# A helical minibinder against a bacterial thioesterase

The target was a bacterial thioesterase: MTVFDIEVAKRFKDLDPYDHVSNATFLDYVMEARVRVYRALGMYDRGVIGQVVVRQEINYLRPIRFSIDPLMTRTWFSHIGTSSFTMETQLIDEGHLAADAKSVLVCFDTESGTSRPIPPKFRLLIEEHLEN

The starting design was a 64-residue minibinder: NILNRRERRKVALKYVIELLDRLEEKGVELSSEEARKIRKKAPSMNTEEEIKKYLDEEFKEYVQ

The two are predicted to dock like this:
């Protein structure tokens, strides 16, 4: 099982008036971490096959505050199905777990708009890094 | 020249992905079972050159 450790910059515009990162922005950090995992693996095909989040769970455990230090993220694949896969992400701020998230993604054909089996190359890449 | 087991696995995956991309450019998509079979066999070769040669021959078989 591979864990992808990725630093994500906090942006001043992410703050609410009380210097806390809004809850909506937590999911932006999760998405940024996921996209960077895709890039590290070369897991995209630019327009024929898409991935869409069909289920998103997140636990908000601690606030994230602005700092020059980046937010640390830890992301991994925890499950693979025929058309879907699950990625889990931890958001770690200043050494403390601020949130944990689970994202279920489904592959779809961009022309028909319907789900399809995970392409063989994506399946091989996910399976190489899968938990268990 | 001779790769250890971990190196062979990494190199093989890289070239299997390239094979699947080349086949897709020719309009061929393997099943997951076919792709997995090739993924399992490619690391049995000892050198990067042998892995590439094996996969070039697989490409030719599918696009004839």
């Amino acid at each position: 099982m591979t864990v992808f450790d990725i630093e994500v910059a906090k942006r001043f515009k992410d703050l609410d008036p009380y210097d806390h990162v809004s809850n909506a922005t937590f999911l932006d950090y999760v998405m940024e971490a996921r996209v960077r995992v895709y890039r590290a693996l070369g897991m995209y095909d630019r327009g024929v096959i898409g991935q869409v989040v069909v289920r998103q769970e997140i636990n908000y455990l601690r606030p994230i505050r602005f700092s020059i230090d980046p937010l640390m993220t830890r992301t991994w694949f925890s499950h693979i199905g025929t058309s879907s896969f699950t990625m889990e992400t931890q958001l770690i701020d200043e050494g403390h777990l601020a949130a944990d998230a689970k994202s279920v993604l489904v592959c779809f054909d961009t022309e028909s708009g319907t789900s399809r089996p995970i392409p063989p190359k994506f399946r091989l890449l996910i399976e190489e890094h899968l938990e268990n | 020249n001779i790769l250890n087991r971990r190196e062979r696995r990494k190199v093989a995956l890289k070239y299997v992905i390239e094979l699947l991309d080349r086949l897709e450019e020719k309009g061929v998509e393997l099943s997951s079972e076919e792709a997995r079979k090739i993924r399992k066999k490619a690391p049995s070769m000892n050198t990067e050159e042998e892995i590439k040669k094996y996969l070039d021959e697989e490409f030719k078989e599918y696009v004839q």

The site centred on a target helix bearing Pro120, Lys121, Arg123, Leu124, Leu125 and Glu128, flanked by the loop from Arg116 to Pro119 and another carrying Asp45 and Arg46. The binder faced it with its first two helices and the loop between them.

Each candidate carried replacements in the binder and was compared with the working design, the best found up to that point. All structures and outcomes reflect a computer model's view of the interface, not laboratory measurements.

## The binder helices opposite Lys121 and Glu128 of the target

The first candidate had aspartate in place of Glu29 and glutamine in place of Arg39. Glu29 had paired with the target's Arg116 and rested on Pro120, while Arg39 had paired with its Glu128 and rested on Leu124. Predicted binding deteriorated. The binder could not be placed reliably, perhaps because one side chain had lost reach and the other its charge.

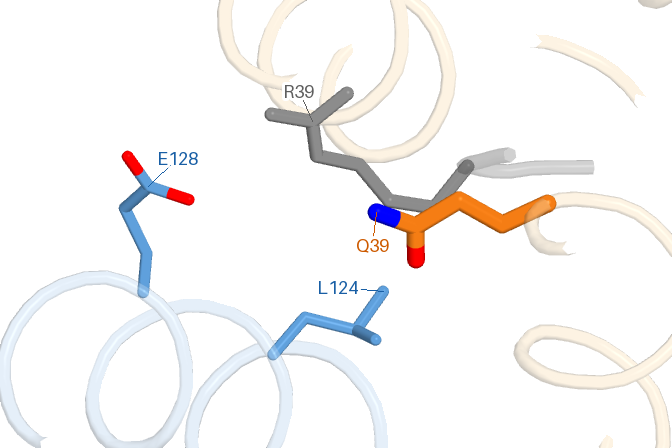
Glutamine in place of Arg39 near the target's Leu124 and Glu128, with the old side chain gray, the new one orange and target residues blue. Here and below, any dashes link polar atoms that lie close in one sampled model; the text follows the consensus of the predictions, so the two can differ.

Next came alanine in place of Ile17, which had lain against the target's Lys121 and Leu125, and glutamine in place of Arg36, which had formed a salt bridge with its Glu127 near the like-charged Arg123. Computed affinity decreased. No dependable arrangement emerged, and lost nonpolar bulk, lost charge or both may have been responsible.

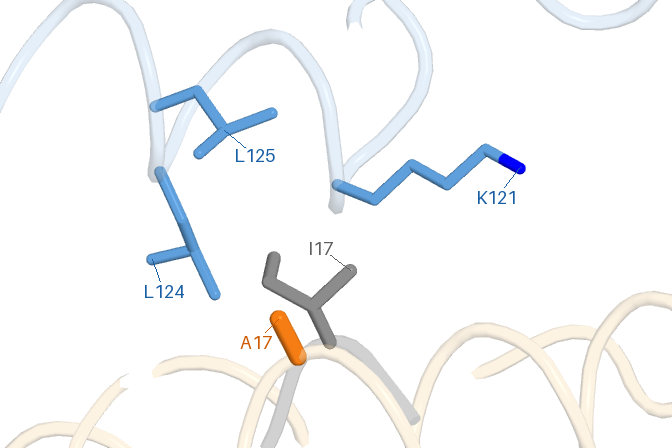
Alanine in place of Ile17, overlaid on the earlier design's pose, with the target's Lys121, Leu124 and Leu125.

Valine in place of Ile17 and asparagine in place of Glu29 altered the partners of the target's Leu125 and Arg116. The target was expected to be bound less well than by the working design. The geometry was uncertain, but valine lacks one of isoleucine's carbons and asparagine cannot form a salt bridge, so either could have mattered.

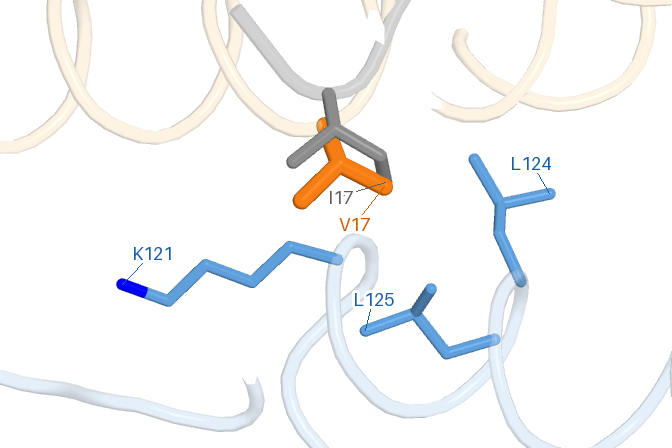
Valine in place of Ile17, with the target's Lys121, Leu124 and Leu125.

Another candidate had valine in place of Leu13, which had touched the target's Glu128, and proline in place of Glu24, which had paired with its Lys121 near Asp45. With these replacements, the binder was predicted to bind worse. It found no clear position, possibly because both residues, especially proline, suit a helix poorly.

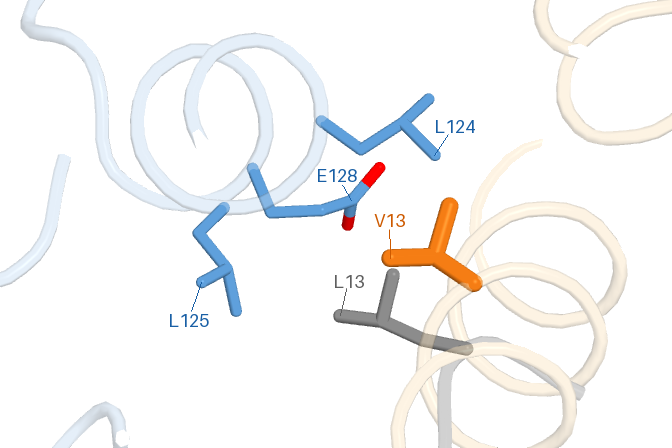
Valine in place of Leu13, with the target's Leu124, Leu125 and Glu128.

Lysine in place of Arg36, the partner of the target's Glu127, was tried alone. The modelled variant bound less favorably. Its placement was uncertain despite the conserved charge, suggesting that arginine's reach or hydrogen bonding mattered in this version of the binder.

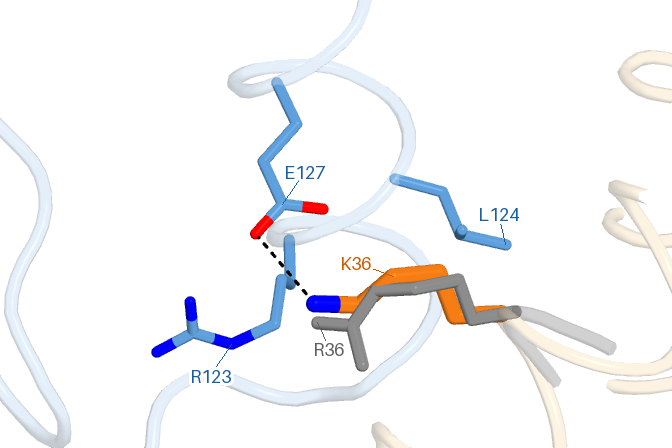
Lysine in place of Arg36, with the target's Arg123, Leu124 and Glu127.

Glycine in place of Ile17, over the target's Lys121 and Leu125, came with valine in place of Ser31, a loop residue that had grazed its Pro120. The pair was predicted to be detrimental, and no trustworthy complex resulted. Every candidate that shortened residue 17 had fared worse, hinting at a need for bulk, although each carried a second replacement.

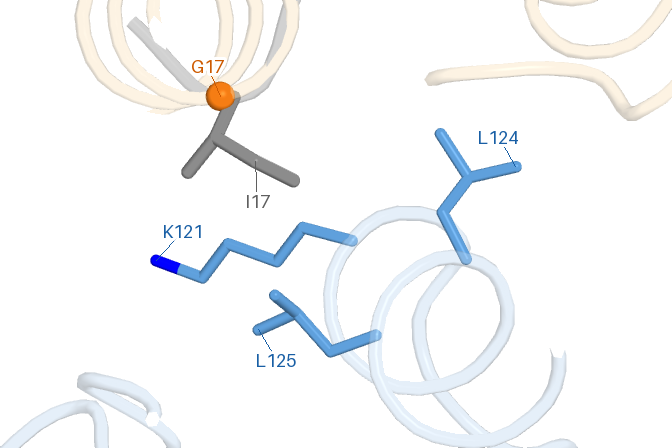
Glycine in place of Ile17, overlaid on the earlier design's pose, with the target's Lys121, Leu124 and Leu125.

Asparagine in place of Arg9 and threonine in place of Asp21 changed first-helix residues that had formed salt bridges with the target's Glu128 and Lys121, respectively. Predicted binding remained comparable, and the starting design was retained. Asn9 made no lasting contact and Thr21 only brushed Lys121. Both bridges seemed dispensable, perhaps because the binder's Arg39 and Glu24 could serve the same partners.

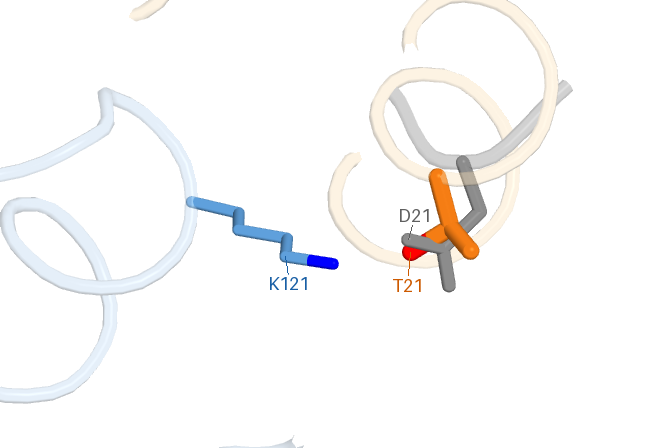
Threonine in place of Asp21, with the target's Lys121.

## The binder's second helix and its surroundings

Alanine in place of Lys37, in the second helix, and lysine in place of Glu61, in the third, changed residues without steady target contacts. Computed affinity increased, and this candidate became the working design. Neither new residue engaged the target, and the binder's Glu24 lost its bridge to the target's Lys121, so the contacts did not explain the gain.

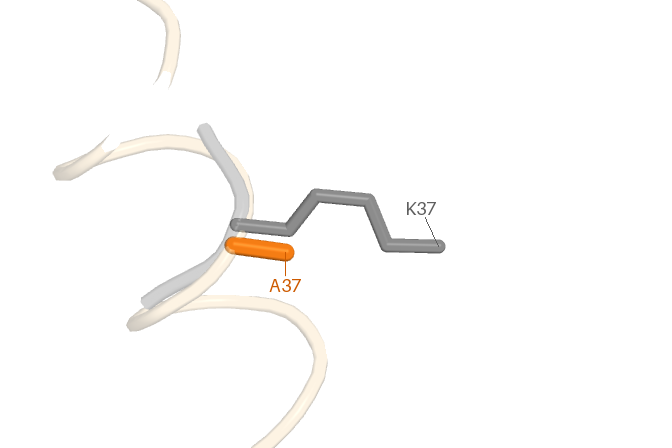
Alanine in place of Lys37, with no target residue near enough to be drawn.

Asparagine in place of Ser32 lengthened a second-helix residue that had only skimmed the target's Ile118, Pro120 and Arg123. The target was predicted to be bound far better, and the replacement was carried forward. Asn32 formed a hydrogen bond to the Ile118 backbone and packed against Pro120 and Arg123. The binder's Ala35 also settled on Pro120, while its Glu24 lay near the target's like-charged Asp45. The amide probably reached a backbone group that serine was too short to use.

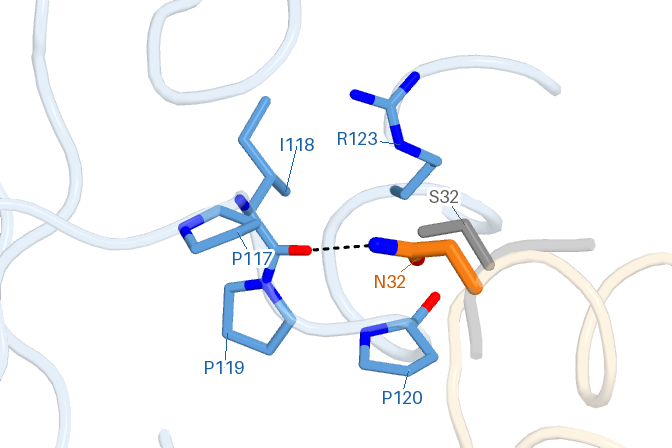
Asparagine in place of Ser32, with the target's Ile118, Pro120 and Arg123.

Valine in place of Leu20, which had covered the target's Pro120 and Lys121, accompanied proline in place of Arg39, the partner of its Leu124 and Glu128. So altered, the binder was expected to bind far worse. It could not be positioned with confidence. Proline may have distorted the second helix besides removing a charge, and valine may have left a gap.

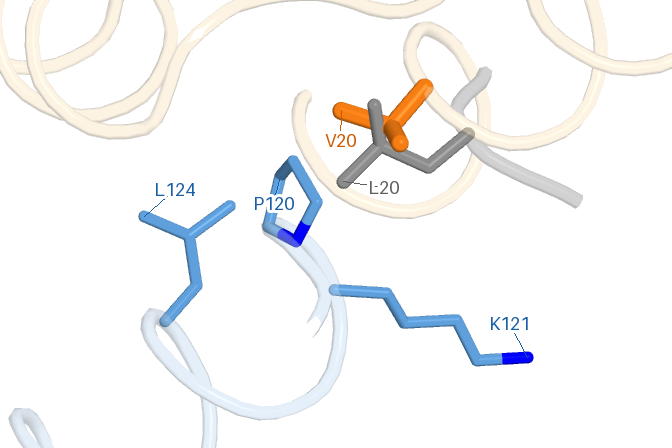
Valine in place of Leu20, with the target's Pro120, Lys121 and Leu124.

Lysine in place of Arg36 returned, now with serine in place of Pro43. Arg36 had still bridged to the target's Glu127 near Arg123, whereas Pro43 had no steady partner. The modelled variant bound more favorably and became the working design. Neither new residue held a contact, but the target's Leu124 now met the binder's Ile17 instead of Arg39. Removing proline may have relaxed the second helix, although the binder had also changed since lysine was tried alone, so the credit could not be assigned.

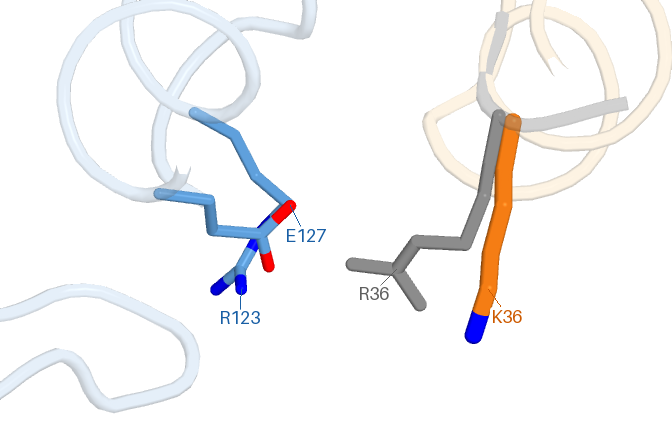
Lysine in place of Arg36, with the target's Arg123 and Glu127.

## The binder's first helix and loop across the site

Glycine in place of Val16 removed a side chain that had lightly touched the target's Leu124. Predicted binding deteriorated sharply. Gly16 made no steady contact, and the binder's Arg39 returned to Leu124. So large an effect suggested a structural cause, since glycine loosens helices and offers no side chain to support its neighbours.

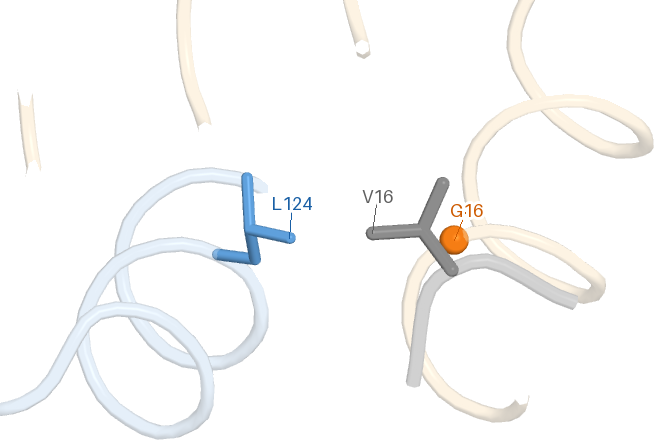
Glycine in place of Val16, with the target's Leu124.

Arginine in place of Glu25, by then paired with the target's Arg46, came with phenylalanine in place of Leu30, which had grazed its Pro120. Computed affinity decreased. Phe30 still only grazed Pro120, Arg25 set a positive charge beside Arg46, and the binder's Glu24 lost a hydrogen bond to the Arg46 backbone. Repulsion was a plausible cause, though it was not isolated.

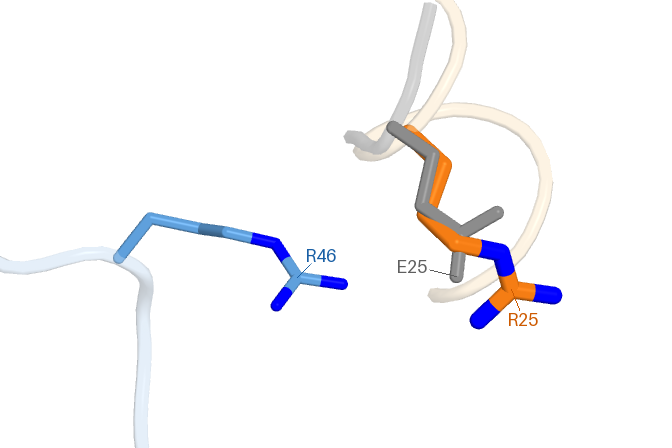
Arginine in place of Glu25, with the target's Arg46.

Leucine in place of Asn32 and histidine in place of Arg39 changed the partners of the target's Ile118 backbone and Glu128. The target was expected to be bound far less well. Leu32 still packed against the target's Pro120 and Arg123 but lacked the hydrogen bond, and His39 held no contact. The binder's Lys36 gained a bridge to Glu127, while its Ile17, Leu20 and Glu24 each lost an interaction. Packing at residue 32 apparently could not offset the missing polar links.

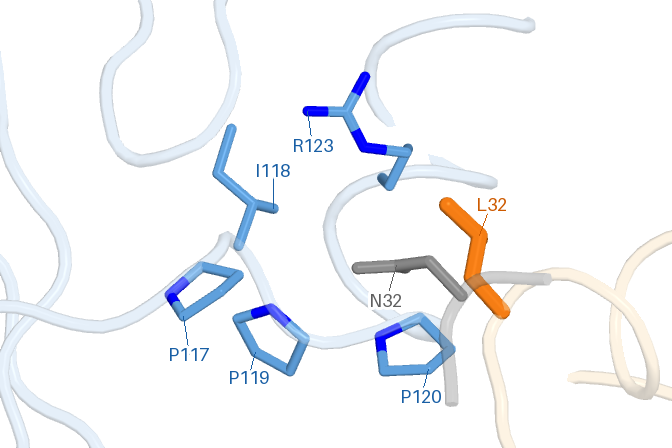
Leucine in place of Asn32, with the target's Ile118, Pro120 and Arg123.

Isoleucine in place of Leu20, over the target's Pro120 and Lys121, was combined with aspartate in place of Glu29, the partner of its Arg116 and Pro120. This binder was predicted to bind worse. Ile20 kept both contacts, but Asp29 kept neither, and the binder's Glu24 lost its backbone hydrogen bond. Aspartate was probably too short, consistent with the first candidate.

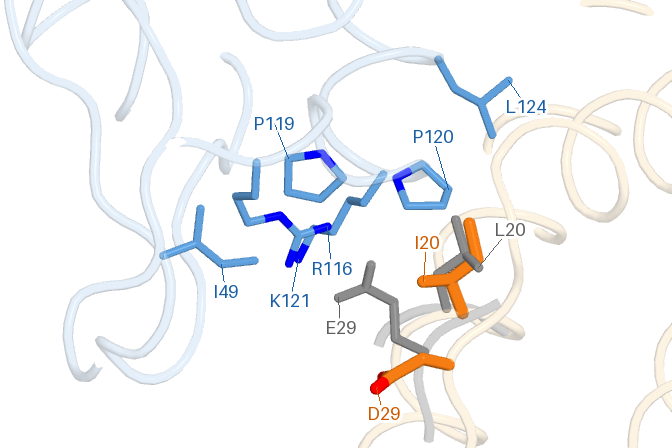
Isoleucine in place of Leu20 and aspartate in place of Glu29, with the target's Arg116, Pro120 and Lys121.

Leucine in place of Glu25 and glutamate in place of Ala35 changed residues that had met the target's Arg46 and Pro120, respectively. The modelled variant bound much less favorably, with no well-defined orientation. Leucine could not keep the salt bridge, and glutamate may have crowded the nonpolar proline ring with a charged group.

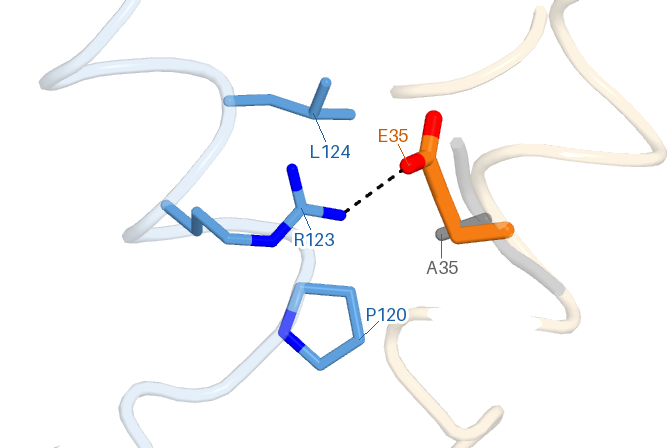
Glutamate in place of Ala35, with the target's Pro120, Arg123 and Leu124.

Phenylalanine in place of Leu13, beside the target's Glu128, came with arginine in place of Glu24, which had lain against its Asp45 and Arg46 and bonded to the latter's backbone. The pair was predicted to be roughly neutral and was not carried forward. Phe13 additionally reached the target's Leu124 and Leu125, and Arg24 paired with Asp45. Loss of the backbone bond and of packing by the binder's Ala35 may have cancelled these gains.

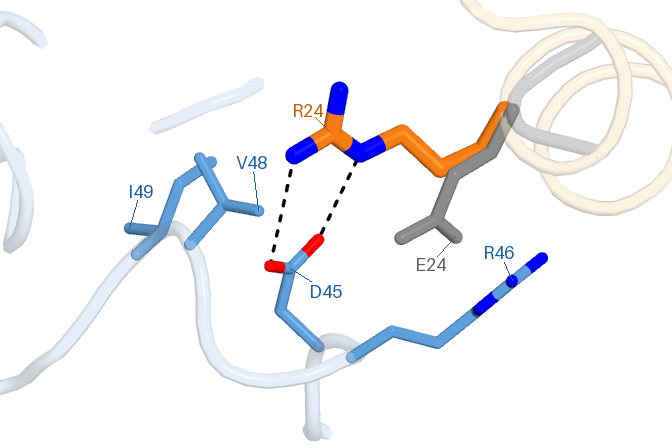
Arginine in place of Glu24, with the target's Asp45 and Arg46.

Histidine in place of Asp21, which had bridged to the target's Lys121, accompanied serine in place of Glu24, beside its Asp45 and Arg46. Predicted binding deteriorated greatly. His21 formed a hydrogen bond with Lys121, and the Ser24 backbone formed one with Arg46. These seemed poor substitutes for the lost salt bridge and packing.

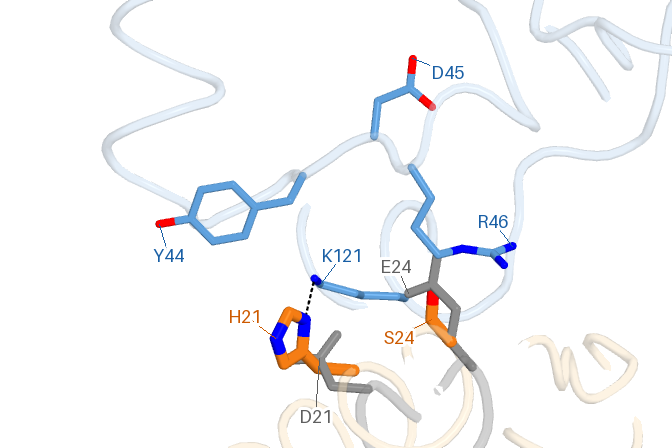
Serine in place of Glu24 and histidine in place of Asp21, with the target's Asp45, Arg46 and Lys121.

Alanine in place of Glu29 and glutamine in place of Leu30 changed the loop over the target's Pro120, where Glu29 had also paired with Arg116. Computed affinity fell steeply. Ala29 had no steady partner, Gln30 scarcely met Pro120, and the binder's Glu24 lost its bond to the target's Arg46. Loss of the long acidic side chain was again a likely contributor.

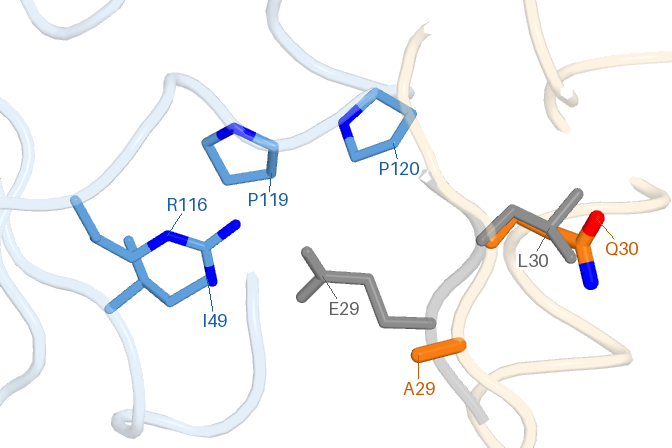
Alanine in place of Glu29 and glutamine in place of Leu30, with the target's Arg116, Pro119 and Pro120.

## The interface as a whole

The best design had asparagine in place of Ser32, lysine in place of Arg36, alanine in place of Lys37, serine in place of Pro43 and lysine in place of Glu61. It was predicted to bind far better than the start, through a confidently modelled interface.

Its sequence was: NILNRRERRKVALKYVIELLDRLEEKGVELSNEEAKAIRKKASSMNTEEEIKKYLDEEFKKYVQ

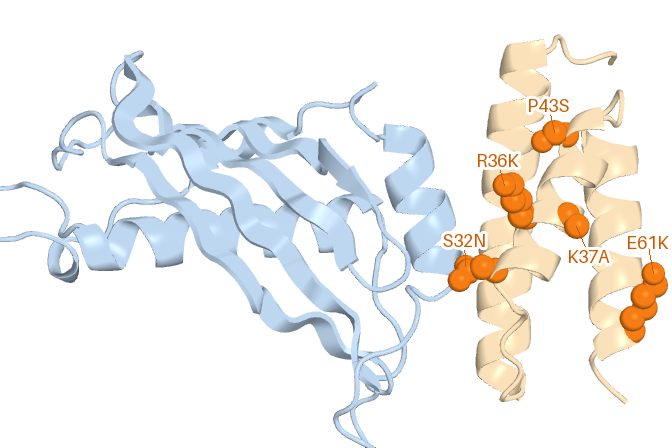
The final complex, with the target pale blue, the binder pale orange and side chains that differ from the start as orange spheres.

The predictions most clearly favored asparagine at binder position 32, bonded to the backbone of the target's Ile118. They also favored nonpolar cover for the target helix from the binder's Ile17, Leu20 and small Ala35, apparently supported by Val16. Around that patch, they favored complementary charges, with the binder's Glu25, Glu29 and Arg39 facing the target's Arg46, Arg116 and Glu128, respectively. Apart from those at positions 16 and 32, these preferences were inferred from paired replacements.

The evidence for the binder's Asp21 and Glu24 was mixed: each was replaced in one candidate without predicted loss, but replacing both was costly. The predictions argued against glycine or proline in the contacting helices, shorter side chains at positions 17 and 29, a positive charge at 25 and a large acidic residue at 35.